# Antibody recognition of a Methylosinus CdiI-domain protein

Target, a CdiI immunity protein domain-containing protein from Methylosinus: MTVPDAFNAIANSFHQDTFLFHNSLDSAIRGSISELTPEQMRIAKDYLDELLSGKYSREQLIDIWSKSPAGSGGFGMPSPADGFLNRIRAALEAKLEALESE

Starting antibody Fv: VH: QVQLQQSDAELVKPGASVKISCKASGYGAGLFDRHWVKQKPEQGLEWIGYILLWDDFIKYNEKFKGKATLTADKSSSTAYMQLNSLTSEDSAVYFCKMGTFAYWGQGTTLTVSS VL: DIVMTQSQKFMSTSLGNRVSVTCKASQNIGDYLAWFQQKPGQSPKTLIYSATKRPSGVPDRFTGSGSGTDFTLTINNVQSEDLAEYFCQQSFFSPRTFGGGTKLEIK

The two are predicted to dock like this:
């Protein structure tokens, strides 16, 4: 499965200095999606829907993250792995819904 | 800031077992995988494995299966590594680290003497 | 397992000089390489992540370069506190593997 550029853009916000700029994981997540266009948000969300569909083991999810820009940046997958990815998906959903209501 | 505090140095006899602890404190302490690394004075660093404190998942370097057993106490953000059937080859400094590159424990020196 | 080779075990230099420590991977690891500094009796400290990026708080005289299989840590204007062992680590393949280390001595 091809990893979308939109997902890699999100992952690029996670590196060993992330918590110099953010006081919480939720703040980092909000920052990671803040510059995405609605189209990029939909692409990233669809990819996360696939990852969280039940088709992937925790080891596979960790491997995908470790091979993203976050992995090279020294930001390991938060535990629990599916919980972290679901928090990103939820943030994308909330922002897309807010934009569509306007 | 995350900090990792390891248990004190150990002097033990061959054949014994030891259990080394690694307690994390600070924001995010329980969030990341906890890795273990072996360093011998005249040799390099070897990755032993990791444990995800909130997942049912442990990954070992095949070289250390049977030698090392990784466990954790989620509520205290403490990871443990038990080393079994100790020999002089197990004498080393053992580090814990988080999945990020920035956070290493202070190291635990294990001396196995006959 | 991916072999990380640091061909020089020891290097010697003088204050103010430039030195380069090399690291070669047995397979393409992209930019999934970190450089660590370990001073005697201390834990490792990250100098470079993502092959070229410097964590906040690391002096800019430390620079990383390369991608794929060939990587270099360059120390400009060497200071007395740079007396340490330097090693690379790849994180793309499991198991994660380290270079054998390069000890820097200052004349």
């Amino acid at each position: 499965m091809t990893v979308p550029d939109a997902f890699n853009a999100i992952a690029n916000s996670f590196h060993q200095d992330t918590f110099l700029f953010h006081n919480s994981l939720d703040s980092a997540i909000r920052g990671s999606i803040s510059e995405l266009t609605p189209e990029q948000m939909r692409i990233a969300k669809d990819y996360l829907d696939e990852l969280l569909s039940g088709k992937y083991s925790r080891e596979q999810l960790i491997d995908i993250w470790s091979k993203s820009p976050a992995g090279s940046g020294g930001f390991g997958m938060p535990s629990p792995a599916d919980g972290f990815l679901n928090r990103i998906r939820a943030a994308l959903e909330a922002k897309l819904e807010a934009l569509e209501s306007e | 800031q995350v900090q990792l505090q390891q248990s004190d140095a150990e002097l033990v006899k061959p054949g014994a077992s030891v259990k080394i602890s690694c307690k994390a404190s600070g924001y995010g302490a329980g969030l990341f995988d906890r890795h273990w690394v072996k360093q011998k004075p005249e040799q390099g660093l070897e990755w032993i494995g990791y444990i995800l404190l909130w997942d049912d998942f442990i990954k070992y370097n095949e070289k250390f299966k049977g030698k090392a057993t990784l466990t954790a106490d989620k509520s205290s953000s403490t990871a443990y590594m038990q080393l079994n059937s100790l020999t002089s080859e197990d004498s080393a400094v053992y580090f814990c680290k988080m999945g990020t590159f920035a956070y290493w424990g202070q190291g635990t020196t294990l001396t196995v003497s006959s | 397992d991916i072999v990380m080779t640091q061909s020089q075990k020891f290097m010697s230099t003088s204050l103010g000089n430039r030195v380069s420590v090399t690291c070669k991977a047995s397979q393409n690891i992209g930019d999934y390489l970190a450089w660590f500094q370990q001073k005697p009796g201390q834990s490792p400290k990250t100098l470079i992540y993502s092959a070229t990026k410097r964590p906040s708080g690391v002096p800019d005289r430390f620079t990383g370069s390369g991608s794929g299989t060939d990587f270099t840590l360059t120390i400009n204007n060497v200071q007395s506190e740079d007396l340490a062992e330097y090693f690379c680590q790849q994180s793309f393949f499991s198991p994660r593997t380290f270079g054998g280390g390069t000890k820097l001595e200052i004349k």

All structures and outcomes here come from computation, and nothing has been measured. H: and L: mark the antibody's heavy and light chains, each numbered sequentially; residues without a prefix belong to the target.

The site centres on a glycine-rich stretch from G71 to A81. On one side lie helical residues including R58, E59, I62 and K67, and on the other lie Q16, D17 and F19. The starting design is the first running best.

## The heavy-chain loops around S79

H:L31->K/H:F32->K/H:F57->Y is predicted to bind far worse. Originally, H:L31 forms a backbone hydrogen bond with S79, H:F32 rests against F19, F75 and P78, and H:F57 lies on E59 and I62. The variant cannot be placed reliably. A lysine in the nonpolar patch is a plausible cause, though the swaps are not separated.

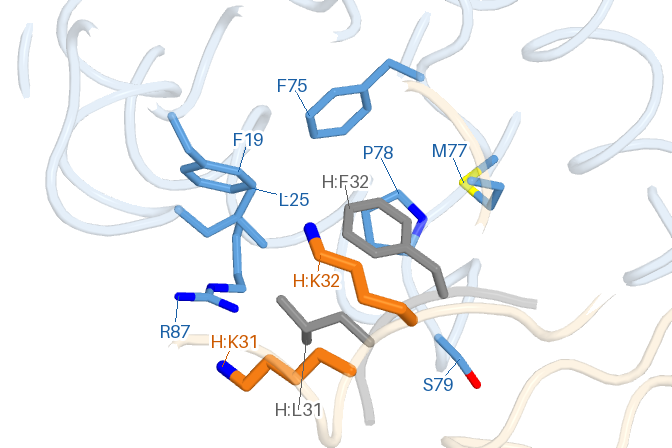
H:F32->K/H:L31->K laid onto the earlier pose near F19, F75, P78 and S79, with old side chains gray, new ones orange and target residues blue. Here and below, any dashes link polar atoms that lie close in one sampled model; the description keeps to bonds found in a majority of the models.

H:L31->Y/H:D55->S also gives a large predicted loss, with no dependable pose. H:D55 forms a salt bridge with R58, packs against P80, and hydrogen-bonds to S79 and the A81 backbone. Serine cannot supply that charge, although the bulky tyrosine may contribute too.

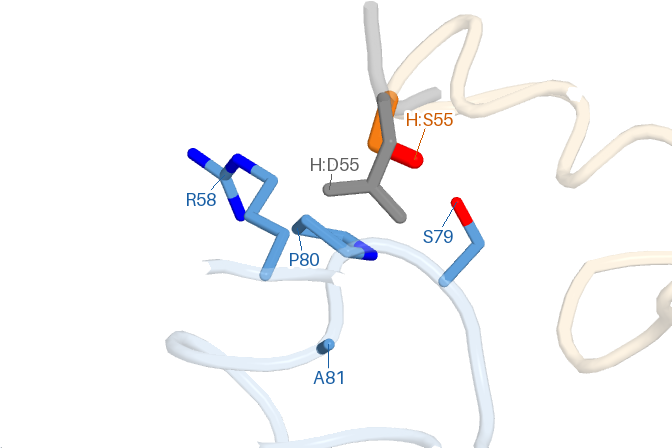
H:D55->S on the earlier pose, beside R58, S79, P80 and A81.

H:G30->L/H:D55->N/L:S91->K is predicted to impair binding severely. H:G30 has no lasting contact and L:S91 only grazes G71, so both swaps add bulk where little interaction exists. Asparagine keeps the shape of H:D55 without its charge. This again suggests that the R58 salt bridge matters, but the pose is too uncertain to confirm it.

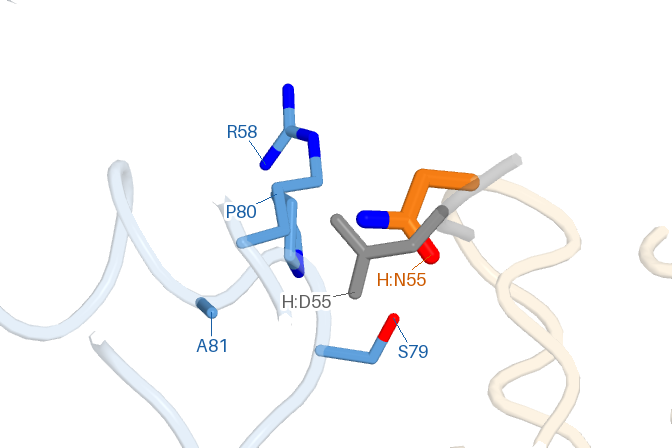
H:D55->N on the earlier pose, near R58, S79 and A81.

H:Y27->W/H:L31->D/L:S56->A is predicted to bind better and becomes the running best. Where tyrosine only brushes N23 and S24, the larger H:W27 packs against both and reaches F19. H:D31 and L:A56 keep their backbone bonds to S79 and D17. Elsewhere, H:G99 bonds to the G76 backbone and L:T46 engages Q16. The wider aromatic surface is a likely benefit, though credit belongs to the set.

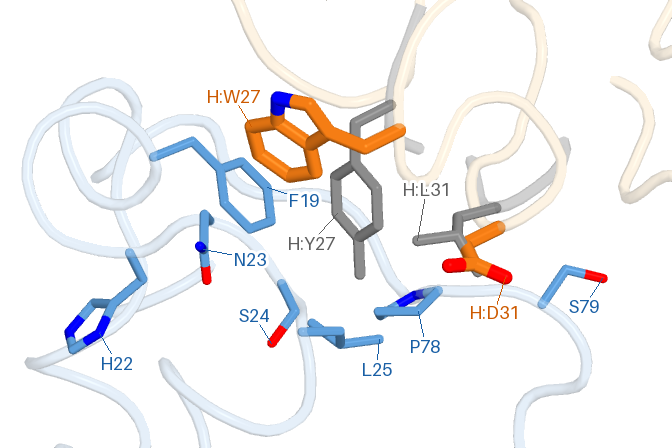
H:Y27->W/H:L31->D with F19, N23, S24 and S79.

H:D31->S/H:A102->H is predicted to be very harmful, leaving the complex poorly defined. In the running best, H:A102 sits against Q16, where histidine might be crowded. Serine could in principle keep the backbone bond from H:31 to S79, so the contacts say little about that swap.

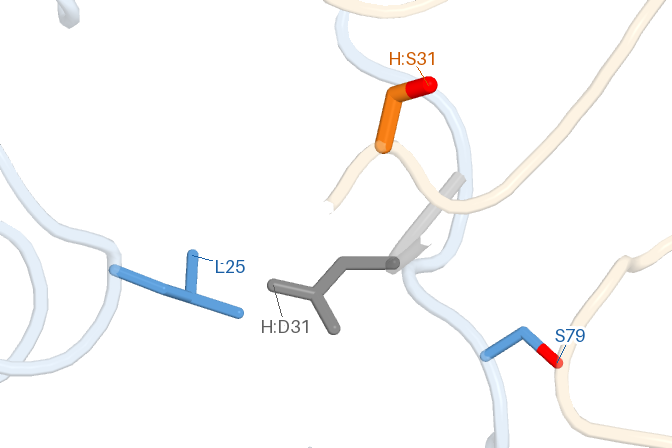
H:D31->S on the earlier pose, near L25 and S79.

## CDR-H2, the R58 helix and CDR-H3

A large predicted loss follows H:G30->K/H:F57->L/L:P55->Y. H:L57 still touches E59 but gives up the phenylalanine's contact with I62. H:K30 finds no stable partner, while L:Y55 meets Q16 as proline does. The H:G99 bond to G76 and the packing of L:S50 against S72 also disappear, so the damage may extend beyond the reduced cover on the helix.

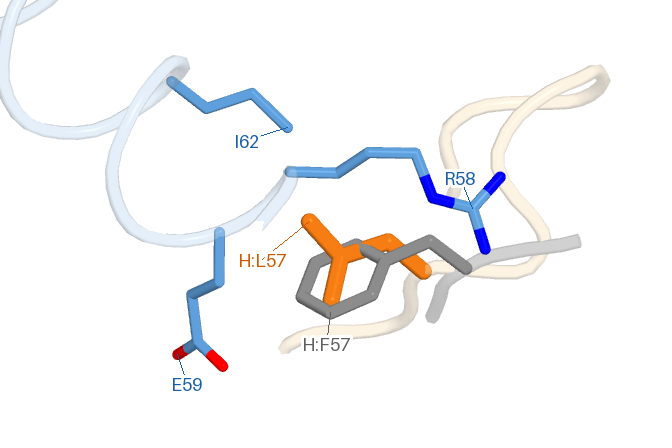
H:F57->L beside R58, E59 and I62.

H:D33->F/H:D55->E is predicted to bind much worse, and no trustworthy pose emerges. H:D33 lies at the edge of G76 and M77, where a ring may not fit. Glutamate keeps the charge of H:D55 but extends it, possibly away from its hydrogen-bond partners or toward the like-charged D82. Charge alone may therefore be insufficient here.

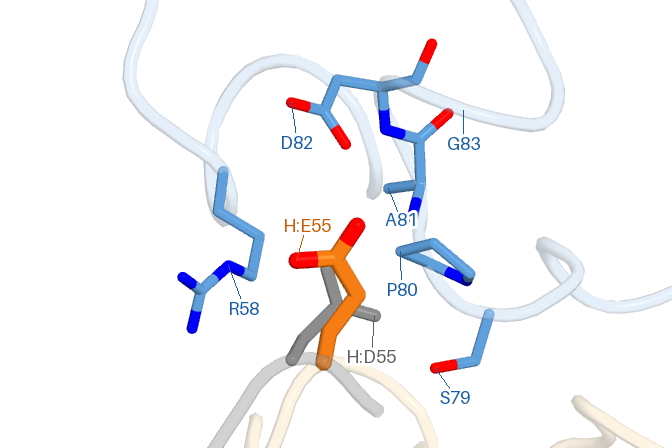
H:D55->E on the earlier pose, near R58, S79, A81 and D82.

H:Y50->N alone is predicted to impair binding sharply. The tyrosine makes only glancing contact with I62, which does not explain why the variant lacks a reliable pose. Its ring may support the antibody's own loops.

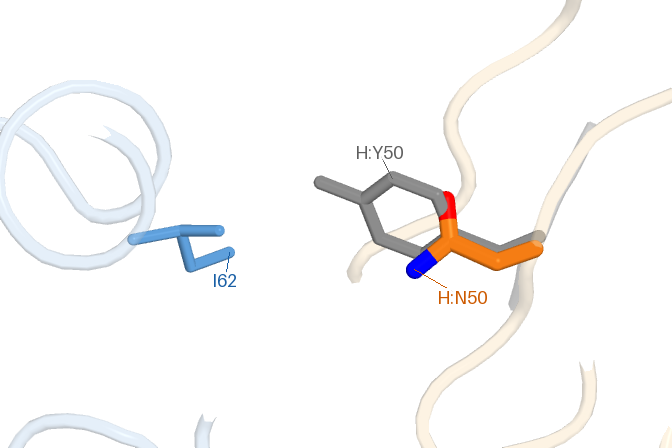
H:Y50->N on the earlier pose, next to I62.

H:W54->T/H:F101->Y brings a predicted gain, and both swaps are carried forward. H:W54 packs against S79 and P80 and bonds to S79 through its backbone. H:T54 gives up P80 but adds side-chain hydrogen bonds to S79, a natural role for a small hydroxyl group. H:Y101 spreads across S72, G73 and G74, whereas phenylalanine meets only G74; glycines leave flat backbone exposed to a ring.

H:V2 also reaches F19, H:W27 reaches L25 and H:D33 settles against G76, although the H:G99 bond is lost. Either swap could be responsible for the gain.

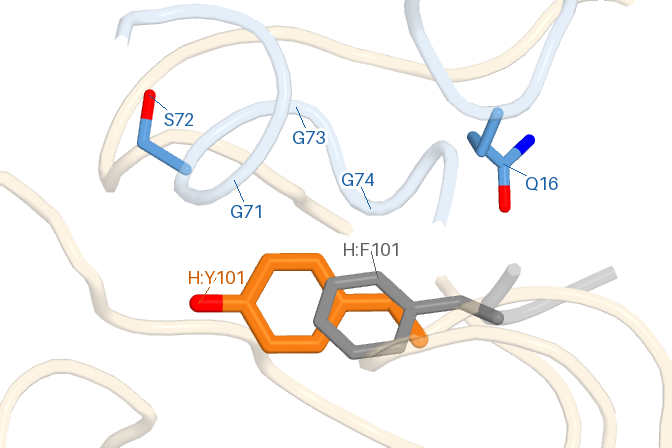
H:F101->Y alongside S72, G73 and G74.

## The hydrogen bonds at S72 and S79

L:S50->V/L:A56->S is predicted to be very harmful, and the variant's placement is uncertain. L:S50 hydrogen-bonds to the side chain and backbone of S72 and to the G73 backbone. Valine removes its hydroxyl and adds a branch. This is the likelier cause, since serine at L:56 already makes the D17 backbone bond in the starting design.

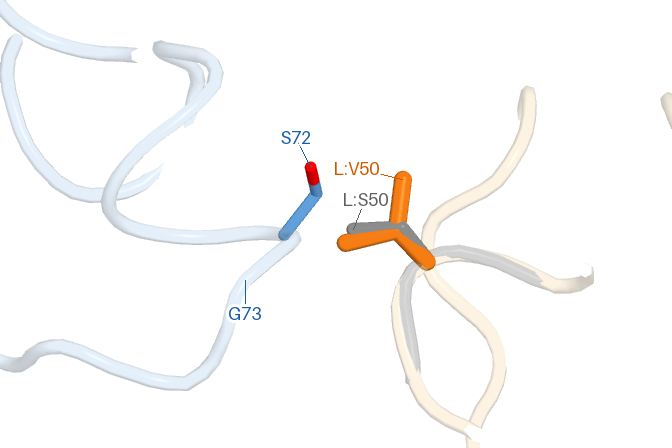
L:S50->V beside S72 and G73.

With H:T54->E, the design is predicted to bind far worse. Glutamate keeps the backbone bond to S79 and touches P80, but loses threonine's side-chain hydrogen bonds. The contacts of H:V2 with F19, H:W27 with N23 and H:D33 with G76 also go. New ones, from H:Y101 to F19 and L:Y49 to H15, apparently do not compensate. Tryptophan lacks those side-chain bonds too, so a negative charge next to H:D55 may be a further cost.

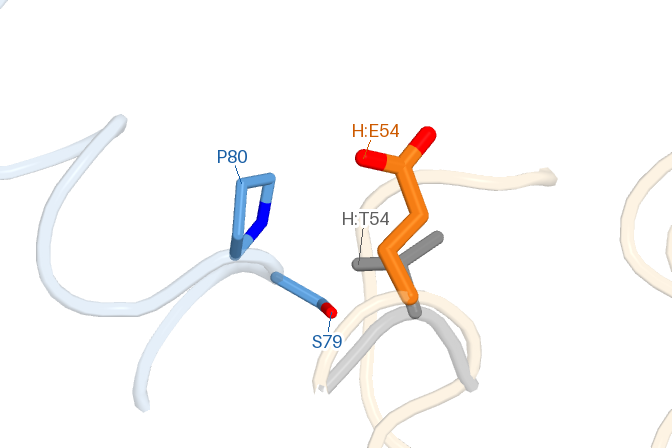
H:T54->E beside S79 and P80.

L:Y32->H is predicted to improve binding and joins the running best. Histidine preserves the packing against K67, G71 and S72, while the hydrogen bonds shift from the backbone of K67 and S68 to that of S66, K67 and S72. Neighbouring L:D31 gains a bond to S72. The compact ring seems to position its polar atoms better for this turn.

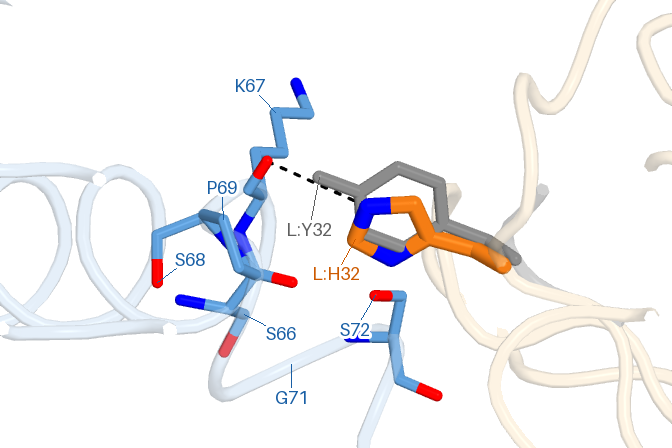
L:Y32->H among S66, K67, S68, G71 and S72.

## The central loop and the K67 edge

H:D33->P/H:Y101->D/L:F92->I produces a large predicted loss, without a credible pose. By now H:D33 packs against G76 and M77 and bonds to the M77 backbone; proline has neither an amide hydrogen nor a polar side chain to offer. Aspartate at H:101 removes the ring from G73 and G74, and isoleucine replaces the ring against K67. Any of these could matter.

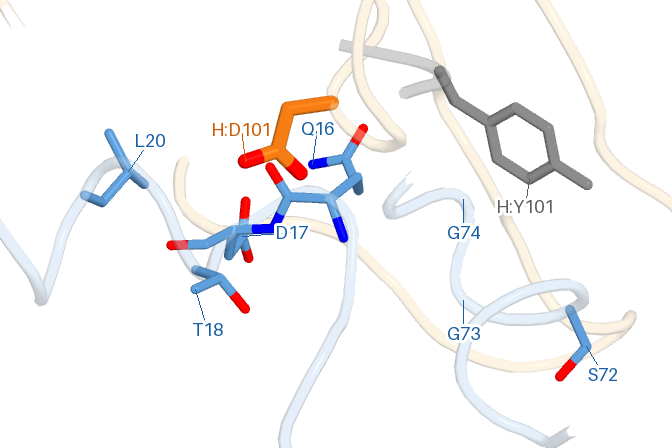
H:Y101->D on the earlier pose, near S72, G73 and G74.

H:D33->V/H:L52->M/L:P55->Y is likewise predicted to bind much worse, and its new contacts cannot be read reliably. Valine cannot make a side-chain hydrogen bond to M77. Methionine alters the fit of H:L52 among I62, M77 and S79, and tyrosine again enlarges the residue facing Q16. Replacements of H:D33 and L:P55 recur in predicted losses, but always with other swaps.

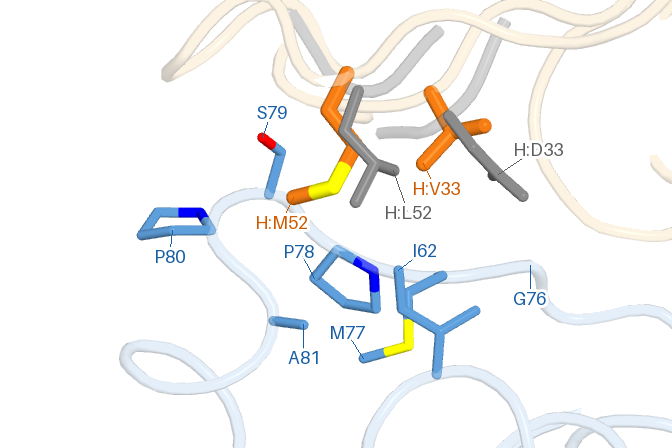
H:L52->M/H:D33->V on the earlier pose, around I62, G76, M77 and S79.

On its own, H:D31->S is predicted to impair binding severely, again with no settled pose. It could thus account for the earlier loss alongside H:A102->H. The contacts offer no explanation: both leucine and aspartate bond to S79 through the backbone. An effect on loop shape is possible.

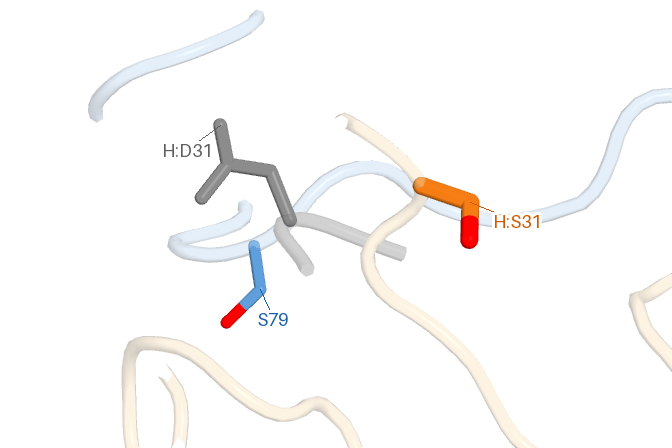
H:D31->S on the earlier pose, next to S79.

L:F92->Y is predicted to be harmless, with about the same outcome as the running best, which stays unchanged. Either ring packs against K67, and the added hydroxyl finds no target partner. A new bond from H:W27 to the N23 backbone brings no evident advantage.

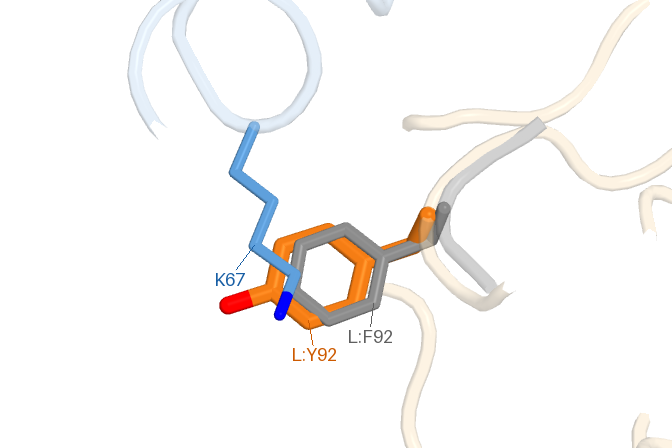
L:F92->Y against K67.

H:F32->A gives a large predicted loss and no convincing pose. The phenylalanine fills the space among F19, F75, G76 and P78, which a methyl group would probably leave hollow. Together with the earlier lysine variant, this single swap suggests a need for a large nonpolar side chain.

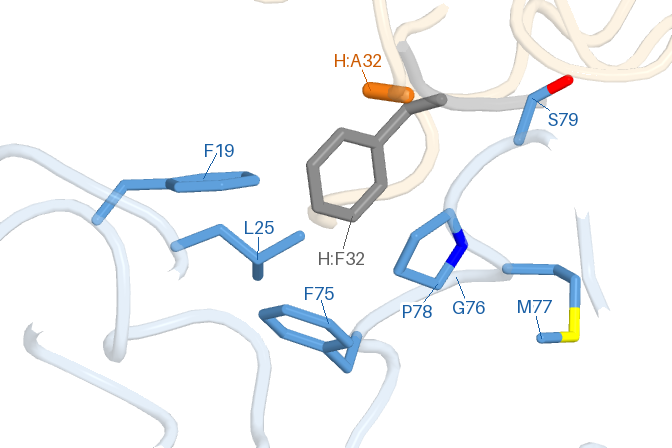
H:F32->A on the earlier pose, among F19, F75, G76 and P78.

## The assembled interface

The overall best carries H:Y27->W/H:L31->D/H:W54->T/H:F101->Y/L:Y32->H/L:S56->A. Its interface is modelled with confidence, and it is predicted to bind far better than the start.

Final Fv: VH: QVQLQQSDAELVKPGASVKISCKASGWGAGDFDRHWVKQKPEQGLEWIGYILLTDDFIKYNEKFKGKATLTADKSSSTAYMQLNSLTSEDSAVYFCKMGTYAYWGQGTTLTVSS VL: DIVMTQSQKFMSTSLGNRVSVTCKASQNIGDHLAWFQQKPGQSPKTLIYSATKRPAGVPDRFTGSGSGTDFTLTINNVQSEDLAEYFCQQSFFSPRTFGGGTKLEIK

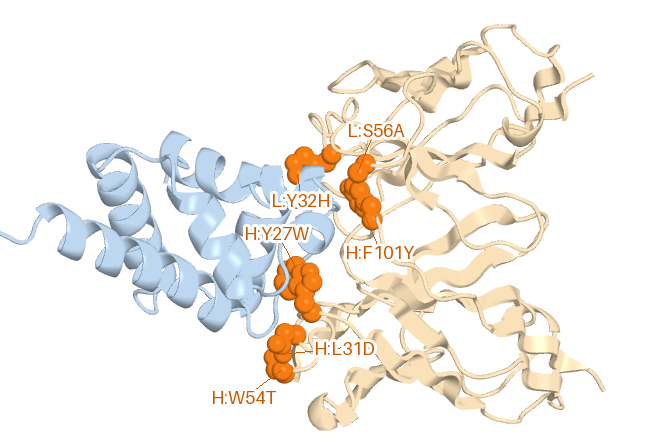
The final complex, with the target pale blue, the binder pale orange and side chains that differ from the start shown as orange spheres.

The predictions favor a binder that covers this target's nonpolar surfaces with rings and meets its exposed backbone with compact polar groups. The clearest support, from single swaps, is for phenylalanine at H:32 in the F19 and F75 patch, threonine at H:54 against S79, and histidine at L:32 near S72. Aspartate at H:31 and tyrosine at H:50 are also worth keeping, although their contacts do not show why.

Combined swaps point less firmly to aromatic residues at H:27 by F19, H:57 on I62 and H:101 over G73 and G74. They also favor aspartate at H:55 for R58 and at H:33 for M77, and serine at L:50 for S72. L:92 accepts phenylalanine or tyrosine against K67.

The changes to avoid are shrinking or charging H:32, placing glutamate at H:54 and serine at H:31, and probably disturbing the short polar side chains that hold the central loop.